# Fitting a helical minibinder to the loops of a DUF488 protein

This site on a bacterial DUF488 domain-containing protein posed an awkward chemical problem. It consisted mostly of loops, where glycines and prolines offered backbone and small nonpolar surfaces among long, charged arginines. A 70-residue minibinder had to meet both kinds of chemistry from fairly rigid helices.

Target sequence: MPDRPRVRIRRVYGAPLPDPLEKRVLVDRVWPRGMPKERLALDGWAREVAPSDELRRWFDHDPKRWSEFQRRYREELSGKRLELKKLAQLARGGTLVLLYGARDEERNQAVVLRDVLEEAV

Starting binder: SLKEKLKGMTLEELAEFHIFVMVGIEKYYHADPEKAEELTYILGLIFDVATDEEIDYMDKKYEEYVKANQ

This is the structural model for those sequences.
Amino acid sequence: MPDRPRVRIRRVYGAPLPDPLEKRVLVDRVWPRGMPKERLALDGWAREVAPSDELRRWFDHDPKRWSEFQRRYREELSGKRLELKKLAQLARGGTLVLLYGARDEERNQAVVLRDVLEEAV
Amino acid sequence: SLKEKLKGMTLEELAEFHIFVMVGIEKYYHADPEKAEELTYILGLIFDVATDEEIDYMDKKYEEYVKANQ
């Protein structure tokens, strides 16, 4: 049980106040609508690991496309090993929290990214 | 529930409520962060019931409000 990074995902809308033991990283390509920058208390904005615009638009949160989205997004991430290592390093001293804006809390890029980061340990 | 009330609003009512929520977030951001957190949750609910086109409309109306009140 102590073998994996402590990676959580959390929607930005209604996110609780920052916990000192958390490192909070936004993983959307664009800033969440209506959210003041200071409200998120970000430790980073990892735009570079977000899905490509082409993949995001193709997926369009269609549940029928979720399985193929995961496959394609993992392919995109396979070329971003350095960026993924940096994210994993943030989890060492506590918990890494991946922040996202999407309405669908079960089928979004943060779900896939958490799984990938937990596998890389 | 609030989500059901929001679904029953006209676009203009929803846009006015969106402005109220946005103004509240800015007002309470430093003064009462827990209230600001509640308002950001409500902001998420507004976006959950609205289409992308309706959200664009609401964002435009908020920008107009801010401009008119400066």

All structures and binding effects here were computed, and only experiments could confirm them. Each mutant was built on the parent sequence, meaning the best design up to that point, and all swaps were in the binder.

## Leu43Phe

Leu43, on helix 3, rested against the target's Tyr13 and Gly34. Next to the parent sequence, the phenylalanine mutant was predicted to bind worse. It could not be placed reliably on the target, so crowding by the larger ring was only an inference.

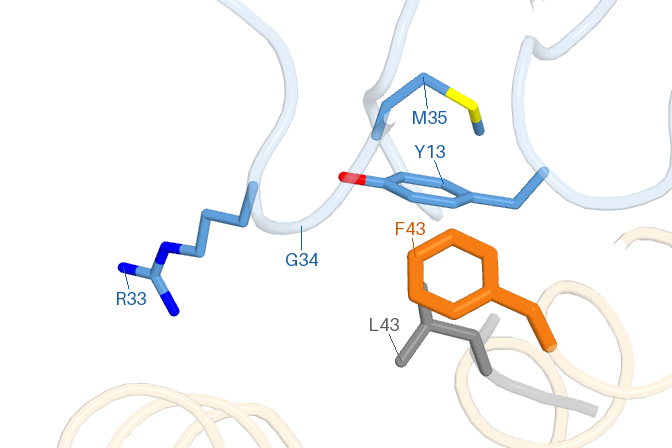
Leu43Phe, with the old side chain gray, the new one orange, and target Tyr13, Arg33, Gly34 and Met35 blue. Only one of the repeated predictions is pictured each time, with dashes for its possible hydrogen bonds; the description keeps to bonds found in a majority of the models.

## Thr40Met/Ala50Trp

Thr40, on helix 3, hydrogen-bonded to the target's Gly14 backbone and lay against Met35, while Ala50, in a loop, grazed target Arg103. The modelled interaction suffered. No dependable complex emerged, and either enlarged side chain could have been responsible.

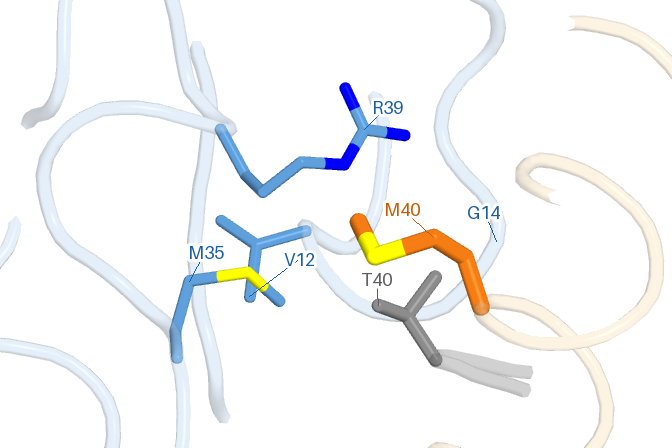
Thr40Met beside target Val12, Gly14, Met35 and Arg39.

## Glu37Ala

Glu37, on helix 3, leaned on the target's Ala15 and Pro16. With alanine there, predicted affinity was about the same, and the parent sequence stayed. Ala37 only brushed target Leu17, and binder Asp48 lost its backbone hydrogen bond to Arg103. The glutamate apparently gave little net benefit on this nonpolar stretch.

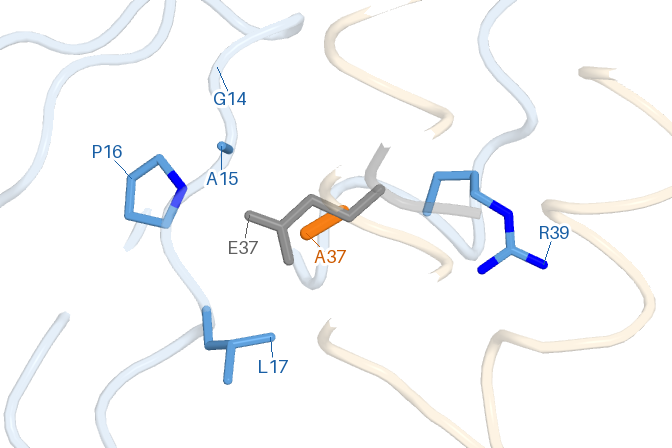
Glu37Ala beside target Gly14, Ala15, Pro16 and Leu17.

## Asp48Leu

Asp48, on helix 3, formed a salt bridge with target Arg11 and met Arg103 through packing and a backbone hydrogen bond. The computed effect of leucine was unfavorable. Its binding geometry was uncertain, but removing a negative charge beside two arginines was a plausible cost.

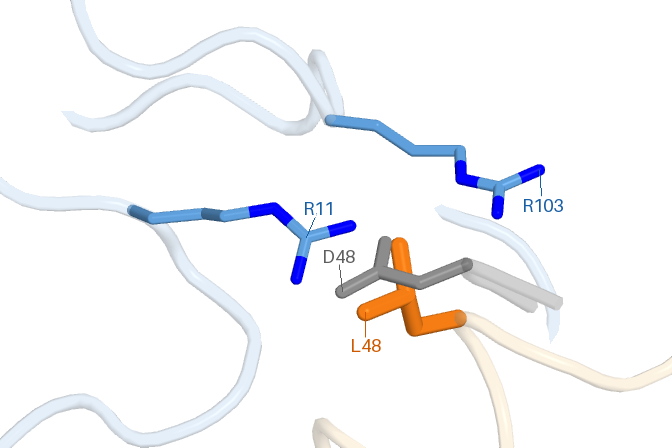
Asp48Leu beside target Arg11 and Arg103.

## Asp59Met

Asp59, on helix 4, paired with the charge of target Arg33. The prediction classed methionine as roughly affinity-neutral, and it was not kept. Met59 gave up the salt bridge and merely skimmed target Gly34. Perhaps binder Asp56, which also paired with Arg33, made this acid dispensable.

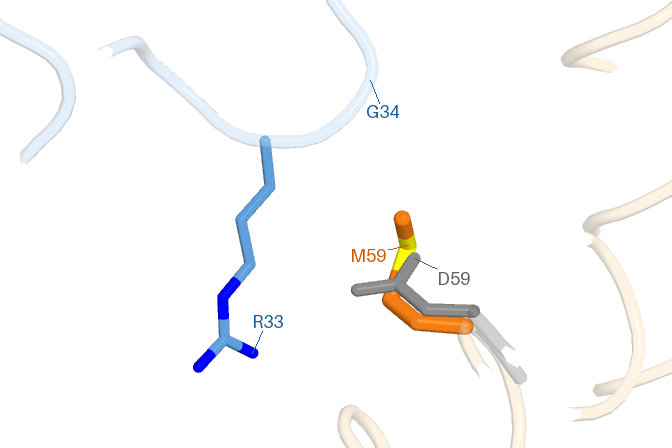
Asp59Met beside target Arg33 and Gly34.

## Thr40Val/Phe47Tyr

Thr40 bonded to the target's Gly14 backbone, and Phe47, further along helix 3, lay against target Tyr13 and Arg33. This mutant was predicted to bind about as well as the parent sequence, which was retained. Val40 lost the hydrogen bond but contacted target Tyr13 and Met35. Tyr47 kept the ring's contacts and added a backbone hydrogen bond to Arg103. Valine's threonine-like shape may have sufficed, although the swaps could also have offset each other.

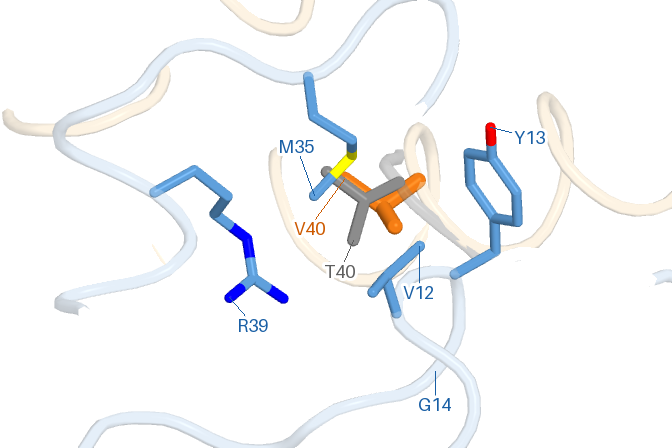
Thr40Val beside target Tyr13, Gly14 and Met35.

## Thr40Gln

Glutamine put a longer polar side chain where Thr40 met the target's Gly14 and Met35. The predicted interaction weakened, and no trustworthy arrangement was found. The ability to hydrogen-bond seemed insufficient without a compact shape.

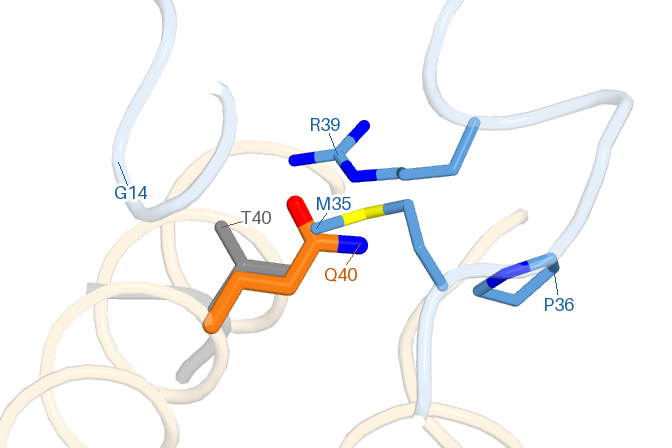
Thr40Gln beside target Gly14, Met35, Pro36 and Arg39.

## Glu26Phe/Asp48Glu

Glu26, on helix 2, just reached target Pro36, while Asp48 engaged Arg11 and Arg103. Computed affinity worsened, with no reliable structure to explain why. Glutamate preserved the charge, so its extra length may have mattered, but the new ring at position 26 was equally suspect.

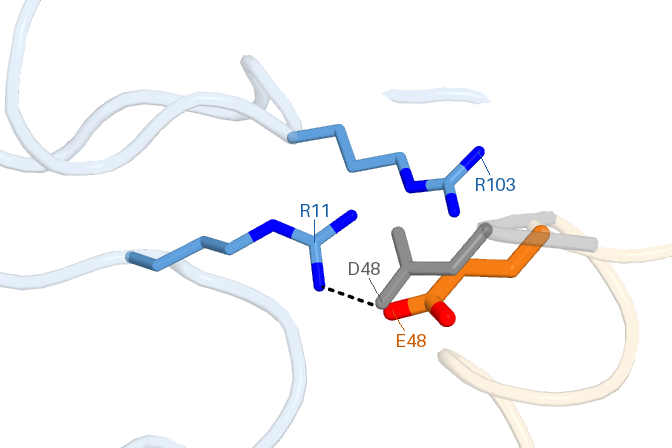
Asp48Glu beside target Arg11 and Arg103.

## Tyr41Phe/Asp59Phe

Tyr41, on helix 3, lightly contacted target Tyr13 and Gly14, and Asp59 bridged to Arg33. The predicted effect on binding was essentially null, so neither swap was kept. Phe41 settled against target Gly14, and Phe59 against Arg33 and Gly34. The added packing may simply have balanced the lost charge pair.

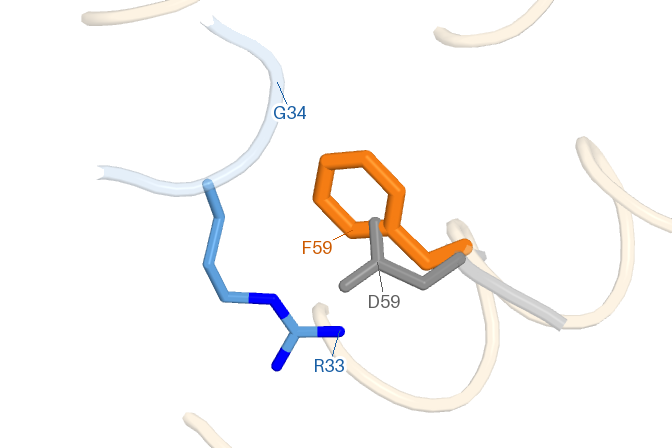
Asp59Phe beside target Arg33 and Gly34.

## Tyr41Leu

This swap removed the Tyr41 ring from the fringe of target Tyr13 and Gly14. It was modelled as about neutral for affinity and was set aside. Leu41 made the same glancing contacts, suggesting a peripheral position. Elsewhere, binder Asp48 gained a salt bridge to target Arg103, while binder Tyr29 lost its hydrogen bond to the Arg39 backbone.

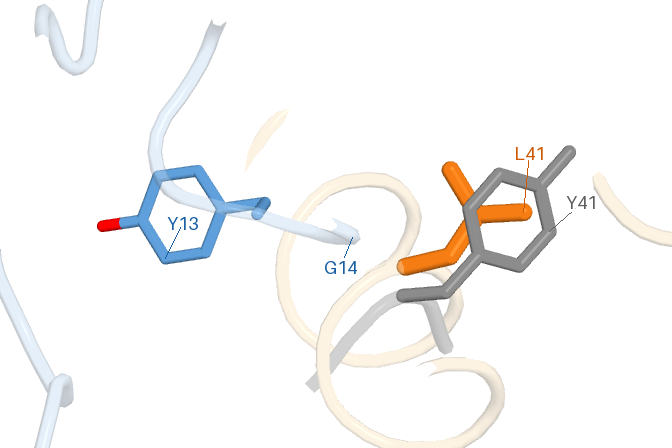
Tyr41Leu beside target Tyr13 and Gly14.

## Thr40Phe

An aromatic ring replaced Thr40 against the target's Gly14 and Met35. Compared with the parent sequence, the mutant was expected to bind worse. Its placement was unresolved, but alongside methionine, glutamine and valine, it suggested room for only a short side chain.

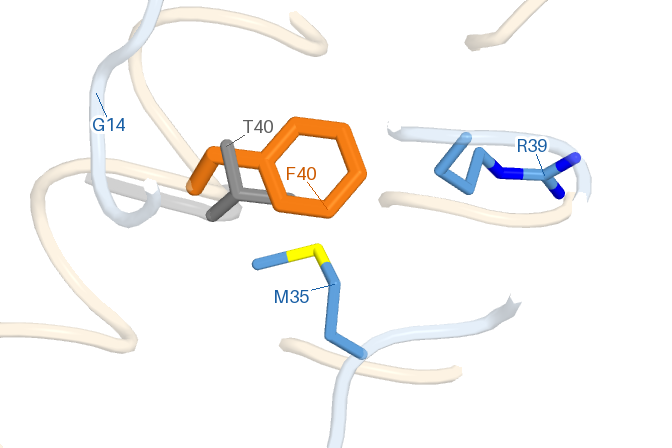
Thr40Phe beside target Gly14, Met35 and Arg39.

## Ile55Ala

Ile55, on helix 4, sat against target Arg33. The modelled interaction benefited greatly from alanine, and this mutant became the parent sequence. Ala55 still contacted Arg33, while binder Phe47 lost its packing against target Tyr13. These contacts did not explain the gain, though a smaller residue might have let the helix sit more comfortably over the arginine.

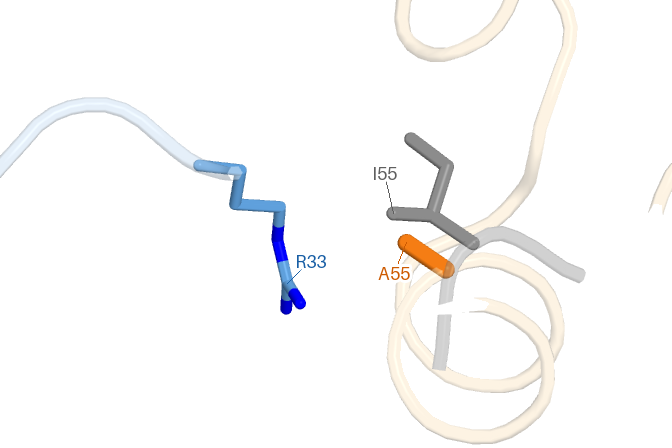
Ile55Ala beside target Arg33.

## Ala55Val

Valine added two methyl groups where Ala55 met target Arg33. Predicted affinity fell sharply, and alanine stayed. The complex could not be modelled with confidence, but valine and isoleucine both branch next to the backbone, and such bulk probably fitted poorly here.

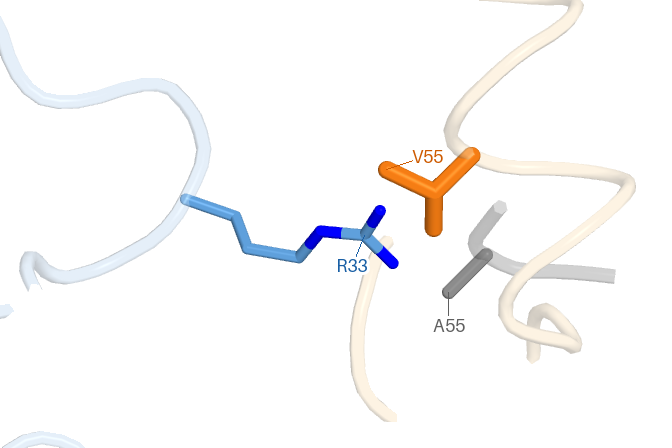
Ala55Val beside target Arg33.

## Glu37Val

In the parent sequence, Glu37 now lay along target Gly14, Ala15 and Pro16. Valine was computed to be strongly affinity-enhancing and was carried forward. It nestled against Gly14, Pro16 and Leu17. Since alanine had changed little, albeit in an earlier background, the benefit probably came from covering nonpolar surface rather than merely removing a charge.

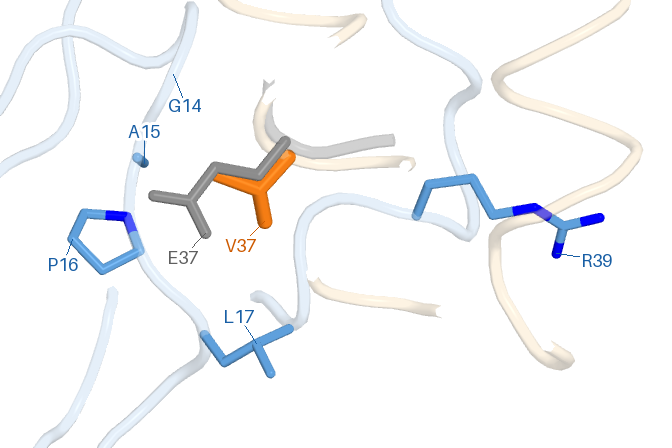
Glu37Val beside target Gly14, Ala15, Pro16 and Leu17.

## Met22Arg/Phe47Tyr

Met22, on helix 2, contacted target Gly34, and Phe47 now rested only on Arg33. The double mutant was predicted to bind better than the parent sequence and replaced it. Arg22 kept the Gly34 contact, Tyr47 reached both target Tyr13 and Arg33, and binder Glu26 gained packing against target Pro36. Recovering the Tyr13 contact may have helped, but neither swap was tested alone.

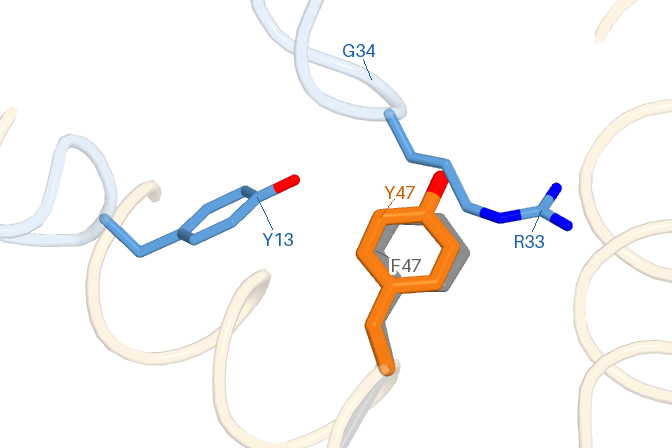
Phe47Tyr beside target Tyr13, Arg33 and Gly34.

## Leu43Trp/Tyr47Glu

Leu43 and Tyr47 shared target Tyr13 and also touched Gly34 and Arg33, respectively. The predicted interaction suffered badly, and both swaps were dropped. Trp43 added contact with target Met35, but Glu47 lost Arg33. Binder Thr40 gained contact with Tyr13, binder Arg22 traded packing against Gly34 for a hydrogen bond to its backbone, and binder Ile25 and Glu26 came away from Pro36. Tryptophan may have displaced helix 2, although losing the ring at position 47 could also have been costly.

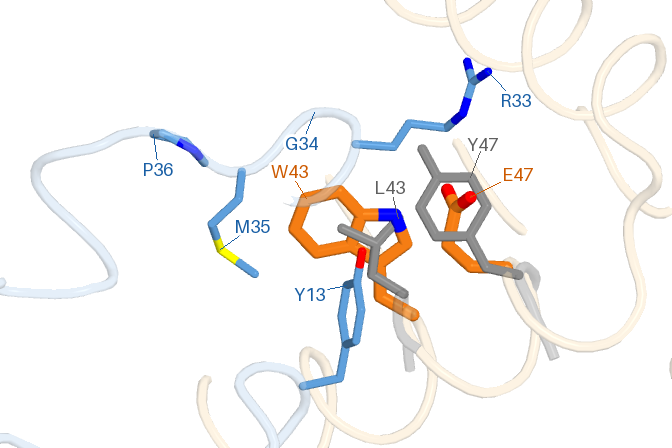
Leu43Trp/Tyr47Glu beside target Tyr13, Arg33, Gly34, Met35 and Pro36.

## Arg22Thr/Asp52Gln

Arg22 lay against target Gly34, and Asp52, on helix 4, grazed Arg33. Computed affinity declined, so the parent sequence stood. Thr22 scarcely reached Gly34, and Gln52 remained marginal. Binder Ile25 and Tyr29 gained packing against target Arg39 and Glu38, respectively, but binder Glu26 lost its salt bridge to Arg39. That loss or threonine's shorter reach may have mattered, though the two swaps could not be separated.

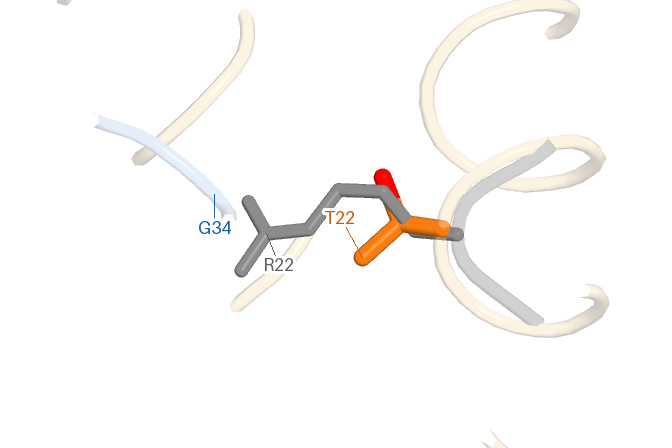
Arg22Thr beside target Gly34.

## Met22Arg/Glu37Val/Phe47Tyr/Ile55Ala

The best design carried these four swaps. It had a confidently modelled interface and was predicted to bind far better than the starting binder.

Final binder: SLKEKLKGMTLEELAEFHIFVRVGIEKYYHADPEKAVELTYILGLIYDVATDEEADYMDKKYEEYVKANQ

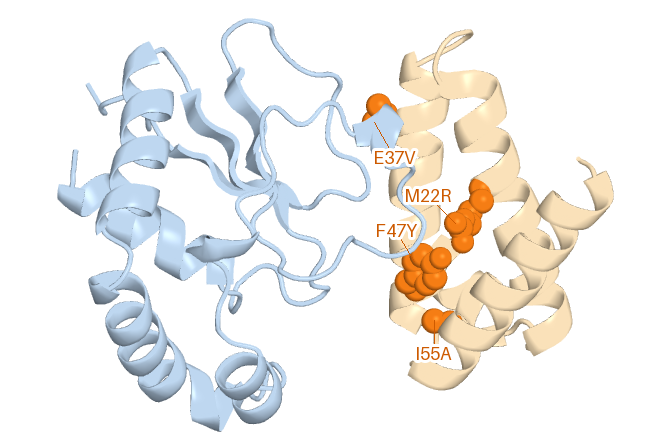
The whole final complex, with the target pale blue, the binder pale orange and the side chains that differ from the start as orange spheres.

The predictions most clearly favored a small residue, alanine, at binder position 55 against target Arg33, and a compact hydrophobic one, valine, at 37 against target Gly14, Pro16 and Leu17. Along helix 3 they also favored a short side chain such as threonine at 40, leucine at 43 beside target Tyr13, and aspartate at 48 beside target Arg11 and Arg103. Arginine at 22 and tyrosine at 47 were favored as a pair.

Binder Ile25, Glu26 and Tyr29 covered the target's Pro36 and Arg39, and binder Asp56 paired with Arg33, though no mutant isolated their contributions. Positions 41 and 59 tolerated the swaps tried. The predictions argued against branched bulk at 55, long or aromatic side chains at 40, aromatic rings at 43, and a hydrophobic replacement for the acid at 48.